Lecture Notes: Designing a Minibinder Against a DinB Family Protein

A single tryptophan gives this target site its character. It is a broad, flat aromatic side chain, and in the starting design four side chains from one binder helix rest against it. Around it lie acidic residues, a few small polar ones and more aromatics, so a binder here has to satisfy both grease and charge. The target is a DinB family protein from Terrabacteria group bacterium ANGP1, and the chain used may be only one of its domains. The binder is a 68-residue minibinder with three helices. The structures and the binding outcomes in these notes were all computed, and none was measured at the bench.

Target sequence: MQLCRSTKRPSSGQGGGNVEDRALIQQQLAVSHQIVKQCLGDITEGEAGRVQAAILTPVVWQIGHLALTNTNFIQRAGATSGVTLPARYPELFKTGTGGPANYPPLSEVVKAFDDTHAALMRTVAETKLETPAEGPRGLWKNYSEMFSFANTHRWYHIGKINSLRALLGKPRLFG

Starting binder sequence: MERDFFEDPEELIYRFLRRFPGDDAFQMAYFQLRRMFRYAREHGLSPSVVNKYFSSLIRAILEAFDDD

Predicted structure:
């Protein structure tokens, strides 16, 4: 009988706490992604681009902004998304925009959101979550908090979409 | 002594409801919080993991969205 030396699982900075952290973050991002998609299920292309007031951003802007910010969070983590967004997206969808514009179809923008969401999920799976990173105004102190903020940011925009749905006469989905 | 964030999540949700009545952003924060605690209960996540992200999330909501 040969005695096999059992190797201890290496103690890494990504041990048991990182496993639970990663699972929670990924589950929350999966849920928010599905909720965004549910909010869009009865939105037509004409409705998605509708500017209802000069300062209200349309539904299509909300989704394009989420697609763009997915890539921004990936880049902040020192990764690449592998997704090439159309060249117009940064100027169309960055913070502080959303006025009248010739927006792309909702179907295109939803695909970009789906593709960048998948890339963000891969980034969360592969990143050392305890890596220090300073967010604006101290909003996060490491990558795990940053990815959690990415989810909170989605829920903020889900709230905006829910308000836009109400203005379009759509039923409430989550409240 | 103040209660631990994780020990009384319904009280914290209630404090959010009182602070942001009728705000759609707060309604979504409430649903986010409910889903996080539901997942943690169902999967037996350690309280320290949940409390860390709950505290970070509350700070982010209060600071990032207070300017709207």
């Amino acid at each position: 009988m040969q005695l096999c030396r059992s190797t201890k699982r290496p103690s890494s900075g990504q041990g048991g706490g990182n496993v639970e952290d990663r699972a929670l973050i990924q589950q929350q991002l999966a849920v928010s992604h599905q909720i965004v998609k549910q909010c869009l299920g009865d939105i037509t292309e004409g409705e998605a681009g509708r500017v209802q007031a000069a300062i209200l951003t349309p539904v299509v802007w909300q989704i394009g902004h989420l697609a763009l910010t997915n890539t921004n969070f990936i880049q902040r983590a020192g990764a690449t998304s592998g997704v090439t967004l159309p060249a117009r997206y940064p100027e169309l969808f960055k913070t502080g925009t959303g006025g009248p514009a010739n927006y792309p179809p909702l179907s295109e923008v939803v695909k970009a959101f789906d593709d960048t969401h998948a890339a963000l999920m891969r980034t969360v799976a592969e990143t050392k979550l305890e890596t220090p990173a300073e967010g604006p105004r101290g909003l996060w102190k490491n990558y795990s908090e940053m990815f959690s903020f990415a989810n909170t940011h989605r829920w903020y925009h889900i709230g905006k979409i829910n308000s836009l749905r109400a203005l379009l006469g759509k039923p409430r989905l989550f409240g | 002594m103040e209660r631990d964030f994780f020990e009384d999540p319904e009280e914290l949700i209630y404090r959010f409801l009182r602070r942001f009545p009728g705000d759609d952003a707060f309604q979504m924060a409430y649903f986010q919080l409910r889903r996080m605690f539901r997942y943690a209960r169902e999967h037996g996540l350690s309280p320290s993991v949940v409390n860390k992200y709950f505290s970070s999330l509350i700070r982010a909501i209060l600071e990032a969205f207070d300017d709207d």

The tryptophan is the target's Trp155. In the starting design, binder helix 2 met it with Met28, Phe31, Gln32 and Arg35. Binder helix 3 faced the target's Asp21, Ser144, Glu145 and Phe149, and the loop after it reached the target's Tyr156. Each step below tested its swaps together on the incumbent, the best design so far.

1. As a result of Val49→Tyr/Ser56→Ile/Leu57→Ser/Asp68→Trp, affinity toward the target was predicted to be lost, and the incumbent stayed. On helix 3, Val49 had rested against the target's Glu20 and Asp21, and Leu57 against its Thr152. Ser56 and the tail residue Asp68 had only grazed the target. The variant gave no trustworthy model of the complex, so its new contacts cannot be read. One plausible cost is serine at 57, which is smaller and more polar than leucine, but four swaps came together and none can be blamed alone.

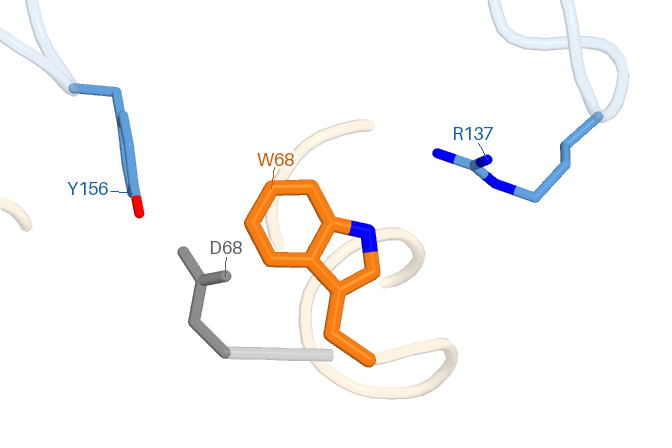
Close-up of Asp68→Trp laid onto the earlier design's pose, with the old side chain gray, the new one orange, and the target's Arg137 and Tyr156 blue. Here and below, any dashes link polar atoms that lie close in one sampled model; the text follows the consensus of the predictions, so the two can differ.

2. After Ala25→Val/Leu57→Val/Arg59→Asp/Ala60→Ile, the predicted affinity for the target was about the same, and the incumbent stayed. Arg59 on helix 3 had formed a salt bridge with the target's Glu145. Asp59 carries the same charge as that glutamate, and it made no lasting contact. Next to it, Ile60 kept Ala60's contact with the target's Phe149 and added Thr152. Val25 still met Tyr156, while Val57 touched Thr152 more lightly than leucine had. Perhaps the extra nonpolar surface at 60 offset the lost salt bridge.

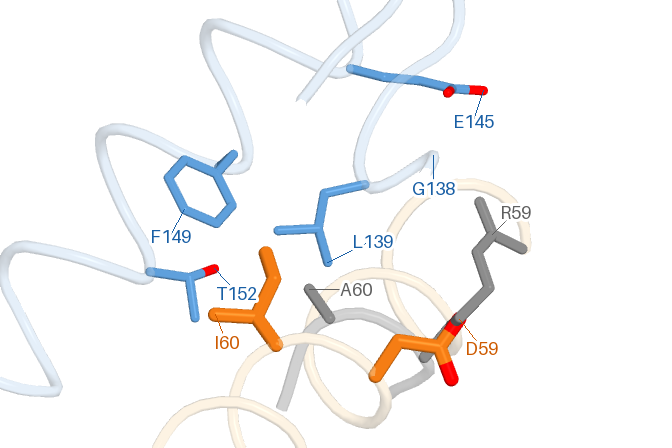
Close-up of Ala60→Ile and Arg59→Asp, with the target's Gly138, Leu139, Glu145, Phe149 and Thr152.

3. In comparison to the incumbent, the binder carrying Ala25→Pro/Ser46→Pro showed a predicted loss of affinity for the target, and it was set aside. Ala25, on helix 2, had sat against the target's Tyr156. Ser46, in the loop before helix 3, had hydrogen-bonded to the target's Glu20. The variant could not be placed reliably on the target. Proline lacks serine's hydroxyl, so a weakened link to Glu20 is one possible cost, though the two swaps were not separated.

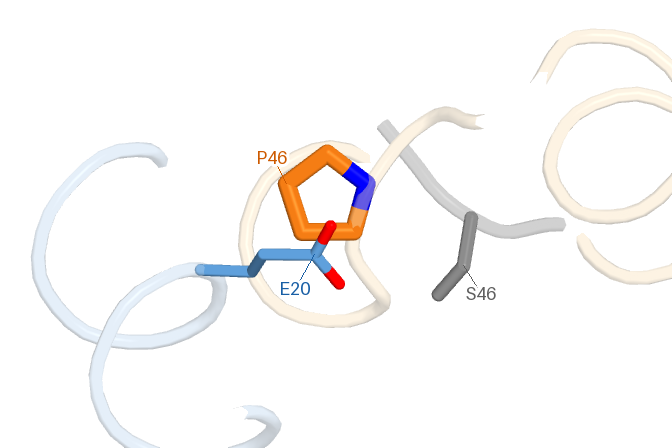
Close-up of Ser46→Pro laid onto the earlier design's pose, with the target's Glu20.

4. As a result of Phe31→His/Lys52→Tyr, affinity toward the target was predicted to be lost, and neither swap was kept. Phe31 on helix 2 had lain against the target's Trp155, Phe174 and Gly175, while Lys52 on helix 3 had held a salt bridge with its Asp21. No dependable model of the new complex emerged. Tyrosine has no positive charge to offer Asp21, which may account for part of the loss. Histidine's share remains unknown.

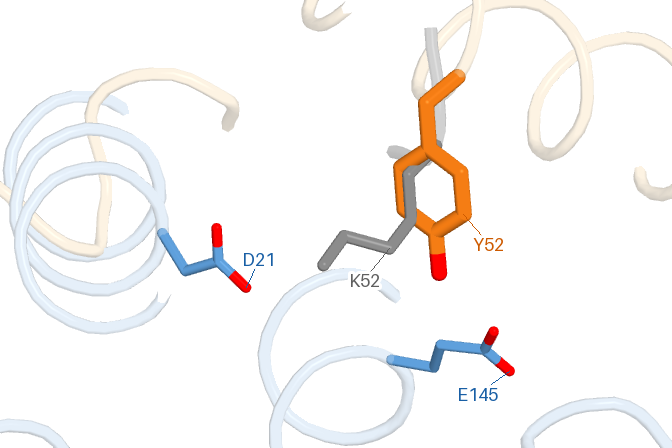
Close-up of Lys52→Tyr laid onto the earlier design's pose, with the target's Asp21 and Glu145.

5. After Ile61→Val/Phe65→Asp, the predicted affinity for the target was lower, and the incumbent stayed. Ile61, near the end of helix 3, had pressed against the target's Thr152. Phe65, in the loop just beyond, had covered Thr152 and Tyr156. The variant's position on the target was too uncertain to interpret. Aspartate gives up phenylalanine's aromatic surface, a likely cost in this pose, but the valine swap came with it.

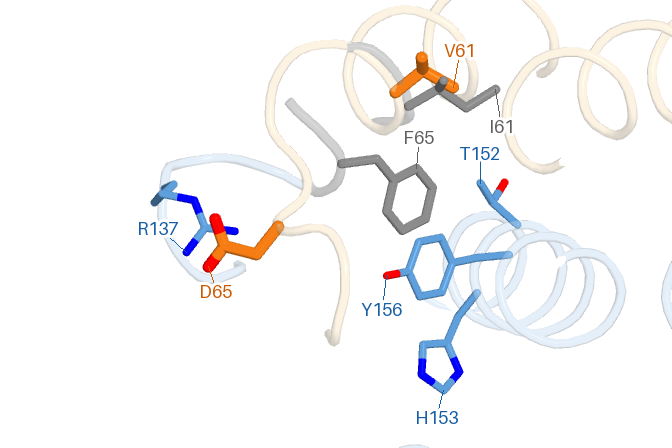
Close-up of Phe65→Asp and Ile61→Val laid onto the earlier design's pose, with the target's Arg137, Thr152, His153 and Tyr156.

6. In comparison to the incumbent, the binder carrying Gln32→Leu/Lys52→Ala/Leu57→Ile/Ala64→Gly showed a predicted loss of affinity for the target, and it was dropped. Gln32 on helix 2 had hydrogen-bonded to the target's Thr152 and lain against Trp155. Lys52 had paired with Asp21, Leu57 had met Thr152, and Ala64 had met Leu139 and Phe149. The new complex was not modelled with any certainty. Leucine cannot replace glutamine's hydrogen bond, nor alanine lysine's charge, so lost polar pairing is a reasonable inference for the set as a whole.

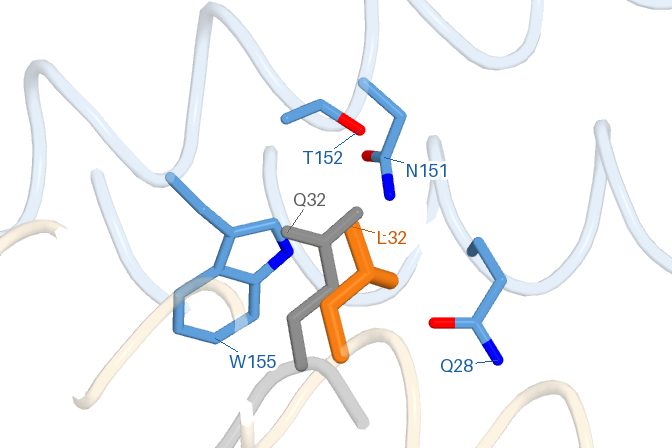
Close-up of Gln32→Leu, with the target's Gln28, Asn151, Thr152 and Trp155.

7. As a result of Ile61→Pro/Ala64→Val, affinity toward the target was predicted to be lost, and the incumbent stayed. Ile61 had rested against the target's Thr152, and Ala64, in the following loop, against its Leu139 and Phe149. Again the model did not settle on a believable complex. Proline fits poorly inside a helix, so a disturbed helix 3 may be the cause. The valine swap was not tested apart from it.

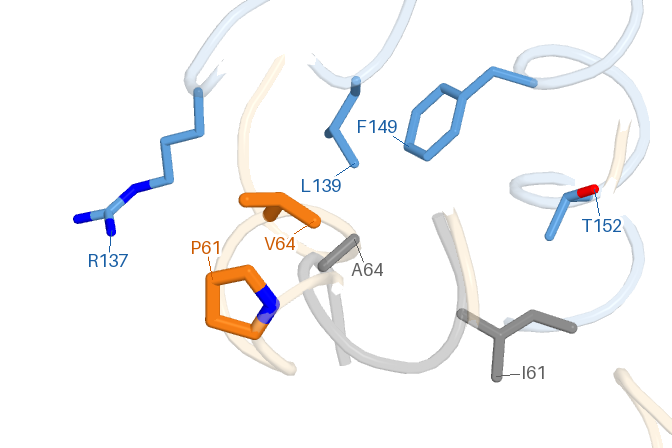
Close-up of Ala64→Val and Ile61→Pro, with the target's Arg137, Leu139, Phe149 and Thr152.

8. After Leu45→Ile/Phe65→Lys, the predicted affinity for the target was about the same, and the incumbent stayed. In the loop before helix 3, Ile45 kept leucine's contacts with the target's Glu20 and Leu24, as its similar size and greasiness would suggest. Lys65 lost phenylalanine's hold on Thr152 and Tyr156. Contacts from the binder's Asp24, Ala25 and Met28 also disappeared. Why so many losses left the prediction level is not clear from the contacts.

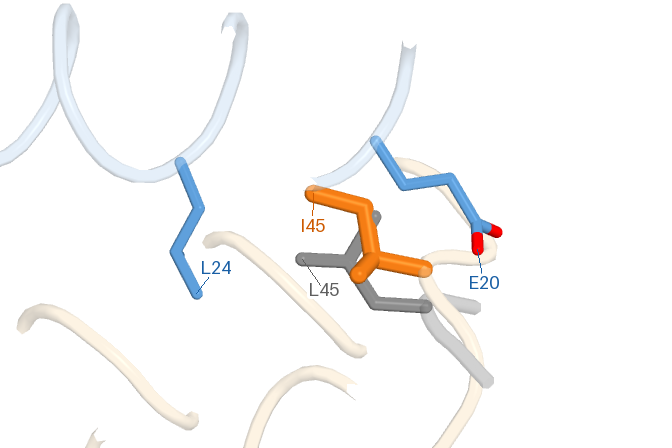
Close-up of Leu45→Ile, with the target's Glu20 and Leu24.

9. In comparison to the incumbent, the binder carrying Ala25→Pro/Tyr53→His showed a large predicted gain in affinity for the target, and it became the new incumbent. On helix 3, Tyr53 had hydrogen-bonded to the target's Asp21 and Ser144. His53 bonded to Asp21 and Ser148 and still covered Leu24 and Ile25. Pro25 made no steady contact. The whole pose shifted: the binder's Asp24 left Gly159 and Ser163, while its Asp23 formed a salt bridge with Lys160. That new pairing of opposite charges may have helped, but the credit cannot be divided between the swaps.

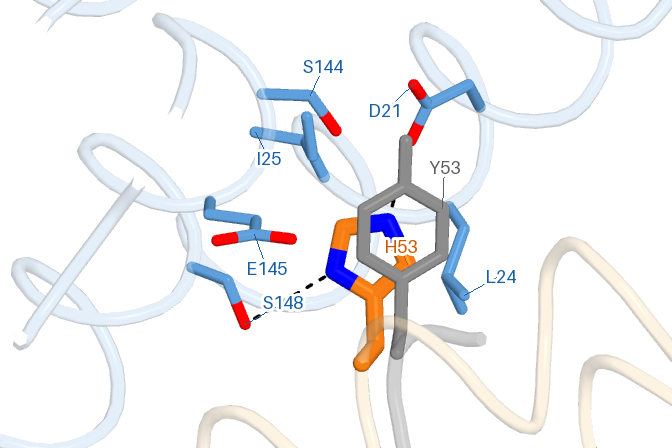
Close-up of Tyr53→His, with the target's Asp21, Leu24, Ile25, Ser144, Glu145 and Ser148.

10. As a result of Ser46→Pro/Ser56→Val/Leu57→Ile/Phe65→Asp, affinity toward the target was predicted to be gained, and all four swaps were carried forward. Pro46 gave up serine's hydrogen bonds to the target's Glu20 but rested against Gly16 and Glu20. Val56 turned a glancing touch into firm contact with Glu145, Ser148 and Phe149. Position 57 still only brushed Thr152. Asp65 exchanged phenylalanine's aromatic contacts for a salt bridge with Arg137. The pose moved again, and the binder's Phe16 reached Ala166 and Leu167. Valine's nonpolar side chain probably suits Phe149 better than serine's, though the gain belongs to the set.

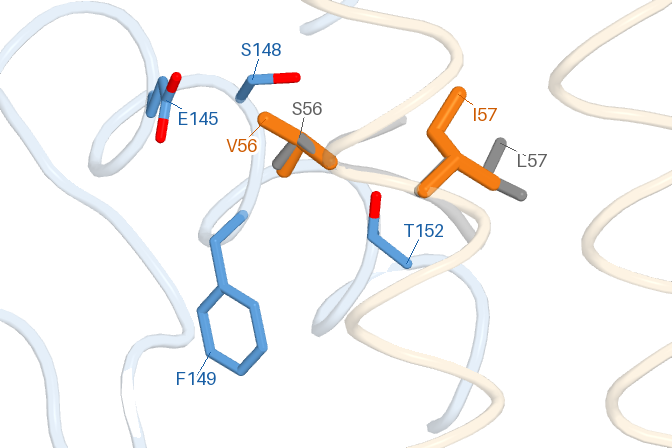
Close-up of Ser56→Val and Leu57→Ile, with the target's Glu145, Ser148, Phe149 and Thr152.

11. After Glu10→Asp/Tyr14→Leu/Leu17→Ile/Val56→Ile, the predicted affinity for the target was lower, and the incumbent stayed. Three swaps were on helix 1. Asp10 gained a hydrogen bond to the backbone of the target's Ala54, Leu14 kept tyrosine's contact with Ile55, and Ile17 exchanged Leu56 for Leu167. On helix 3, Ile56 lost Phe149. The binder's Ser48, Val49 and Asp66 each lost a contact too. Isoleucine's extra bulk may fit less well at 56, but the helix 1 swaps confuse the reading.

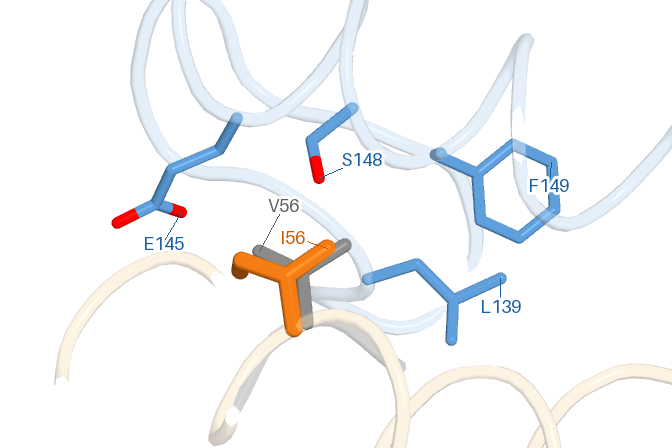
Close-up of Val56→Ile, with the target's Leu139, Glu145, Ser148 and Phe149.

12. In comparison to the incumbent, the binder carrying Leu45→Tyr/Asp65→Glu showed a large predicted loss of affinity for the target, and it was rejected. Leu45 had sat firmly against the target's Glu20 and Leu24, whereas Tyr45 only skimmed them and Ala23. Glu65 kept the negative charge yet lost the salt bridge with Arg137. Contacts made by the binder's Leu17, Pro46 and Ser48 went as well. Tyrosine is much larger than leucine and may have crowded this loop, but the glutamate swap could share the blame.

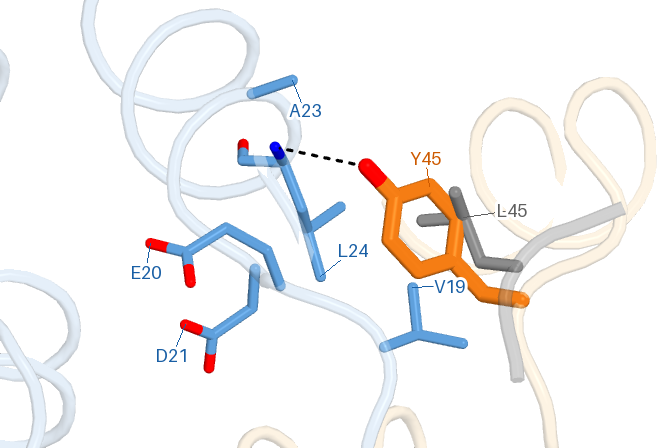
Close-up of Leu45→Tyr, with the target's Val19, Glu20, Asp21, Ala23 and Leu24.

13. As a result of Arg35→Leu/Met36→Leu/Val49→Ile, affinity toward the target was predicted to be gained, and the three swaps joined the incumbent. On helix 2, Leu35 stayed against the target's Trp155 but left its Ile35, and Leu36 kept Leu24 but left Gln28. On helix 3, Ile49 held Glu20 and Asp21 and moved from Gly16 to Gly17. Overall the contacts became fewer, so they do not explain the gain. One inference is that uncharged leucine is more at ease than arginine against Trp155.

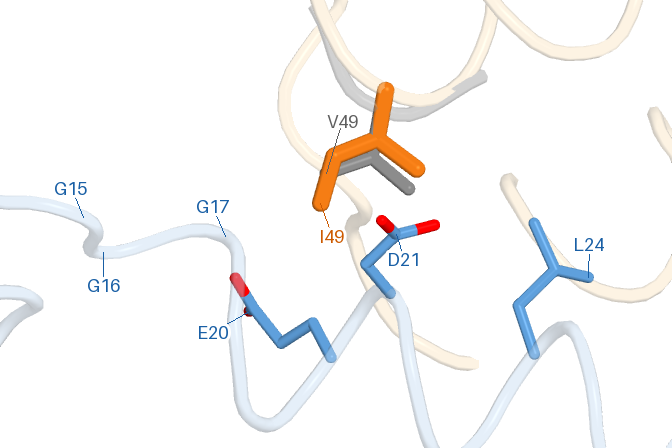
Close-up of Val49→Ile, with the target's Gly15, Gly16, Gly17, Glu20, Asp21 and Leu24.

14. After Leu45→Val/Asp66→Phe, the predicted affinity for the target was higher, and both swaps were carried forward. Val45 lost leucine's contacts with the target's Glu20 and Leu24. In the loop after helix 3, Asp66 had merely brushed Tyr156, but Phe66 covered Phe149, Thr152, His153 and Tyr156, the patch Phe65 had held before step 10. The binder's Asp68 also gained hydrogen bonds to Thr57 and Gly96. An aromatic side chain among aromatic neighbors is the likelier source of the gain, though the pair was not split.

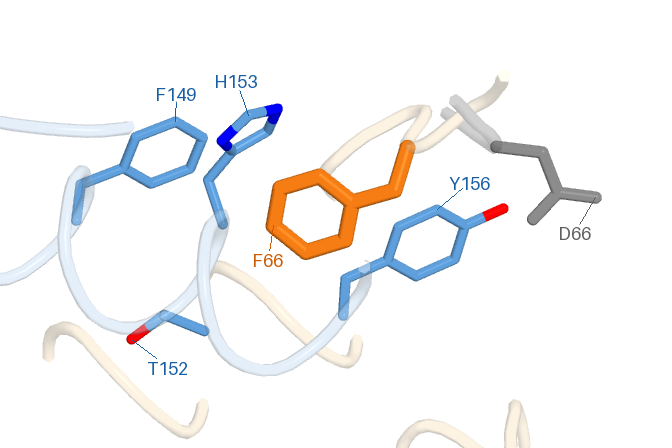
Close-up of Asp66→Phe, with the target's Phe149, Thr152, His153 and Tyr156.

15. In comparison to the incumbent, the binder carrying Asp23→Thr/Glu63→Gln showed a predicted loss of affinity for the target, and it was not adopted. Asp23, in the loop before helix 2, had held a salt bridge with the target's Lys160, and Thr23 made no steady contact. Gln63 kept the hydrogen bond that the backbone at 63 makes to Arg137. Threonine has no charge to pair with Lys160, so position 23 is the stronger suspect, though not a proven one.

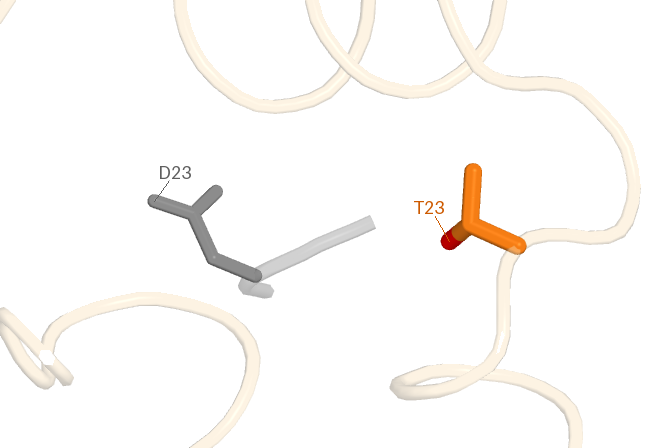
Close-up of Asp23→Thr with the old binder laid onto the new pose; no target residue is close enough to be drawn.

16. As a result of Gln32→Leu/Ser48→Asp, affinity toward the target was predicted to be lost, and the incumbent stayed. Leu32 still lay against the target's Thr152 and Trp155 but lacked glutamine's hydrogen bond to Thr152. Position 48 had no steady contact before or after. Elsewhere, the binder's Ile49 let go of Glu20 and its Phe66 of Thr152. The missing hydrogen bond is a reasonable suspect.

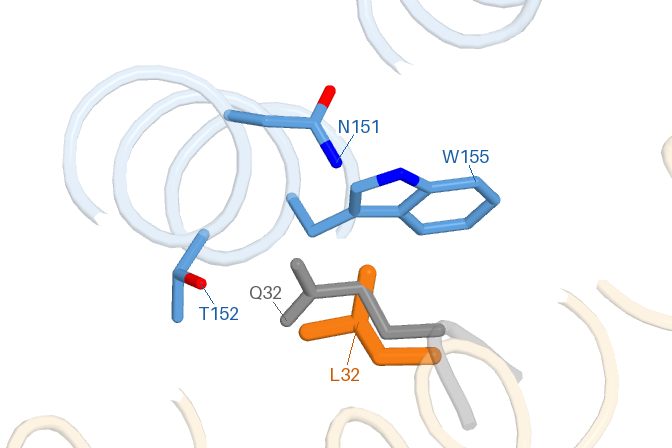
Close-up of Gln32→Leu, with the target's Asn151, Thr152 and Trp155.

17. After Ile13→Leu/Tyr14→Arg/Gln32→Leu, the predicted affinity for the target was lower, and the incumbent stayed. Leu32 behaved as in step 16, keeping its neighbors and losing the hydrogen bond. On helix 1, Ile13 had touched the target's Ala53 and Leu167, and Leu13 did not. Position 14 made no steady contact with either side chain. The lost hydrogen bond may again have counted, but the change at 13 offers a second explanation.

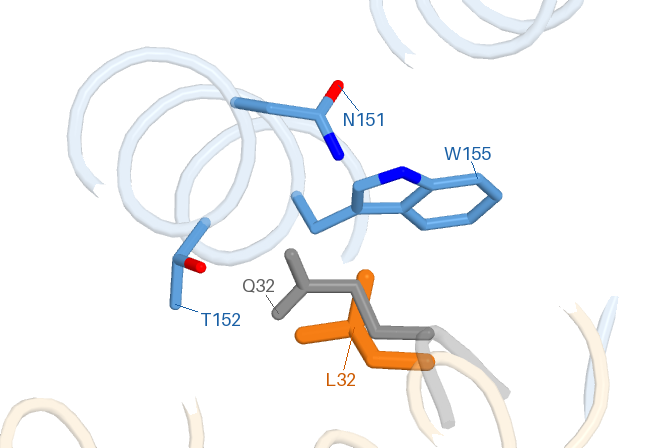
Close-up of Gln32→Leu in the company of the helix 1 swaps, with the target's Asn151, Thr152 and Trp155.

The incumbent left by step 14 was therefore the overall best, with a predicted affinity far above that of the starting design. Whether it binds in reality is unknown.

Final binder sequence: MERDFFEDPEELIYRFLRRFPGDDPFQMAYFQLRLLFRYAREHGVPPSIVNKHFSVIIRAILEADFDD

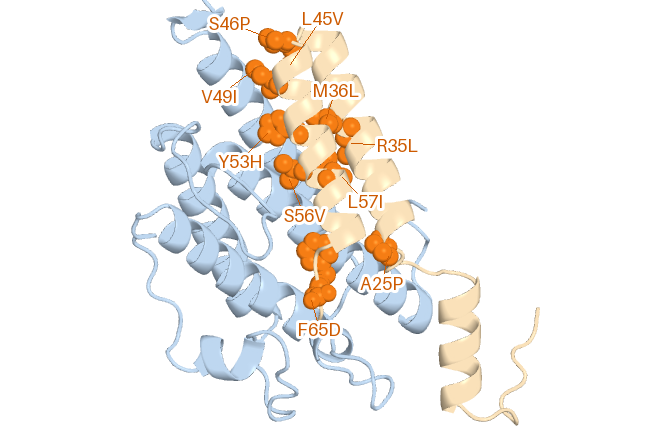
The whole final complex, with the target pale blue, the binder pale orange, and the side chains that differ from the start shown as orange spheres.

What does this target want from a binder? Against Trp155 and Phe174, the predictions favor nonpolar side chains on helix 2: Met28, Phe31 and Leu35. Position 32 is the exception, where glutamine both covers Trp155 and hydrogen-bonds to Thr152. Leucine there was on the losing side every time, though always with other swaps.

On helix 3, the predictions favor a positive charge at 52 for the target's Asp21, a histidine at 53 for Asp21 and Ser148, and a compact nonpolar residue such as valine at 56 beside Phe149. Arg59 pairs with Glu145, but step 2 hints that this bridge can be given up if nonpolar contact is added nearby.

In the loops, an acid at 23 suits Lys160, an aromatic at 66 suits the patch around Phe149 and Tyr156, and an aspartate at 65 can reach Arg137. That aspartate was in a losing pair before it was in a winning set, so its value seems to depend on its surroundings.

The predictions advise against tyrosine at 45, loss of charge at 23 or 52, and proline at 61 within helix 3. Proline at 25 or 46 is not ruled out, since each appeared in both a losing and a winning combination. Nearly all these lessons come from swaps made together, so each is best treated as a hypothesis to test one swap at a time.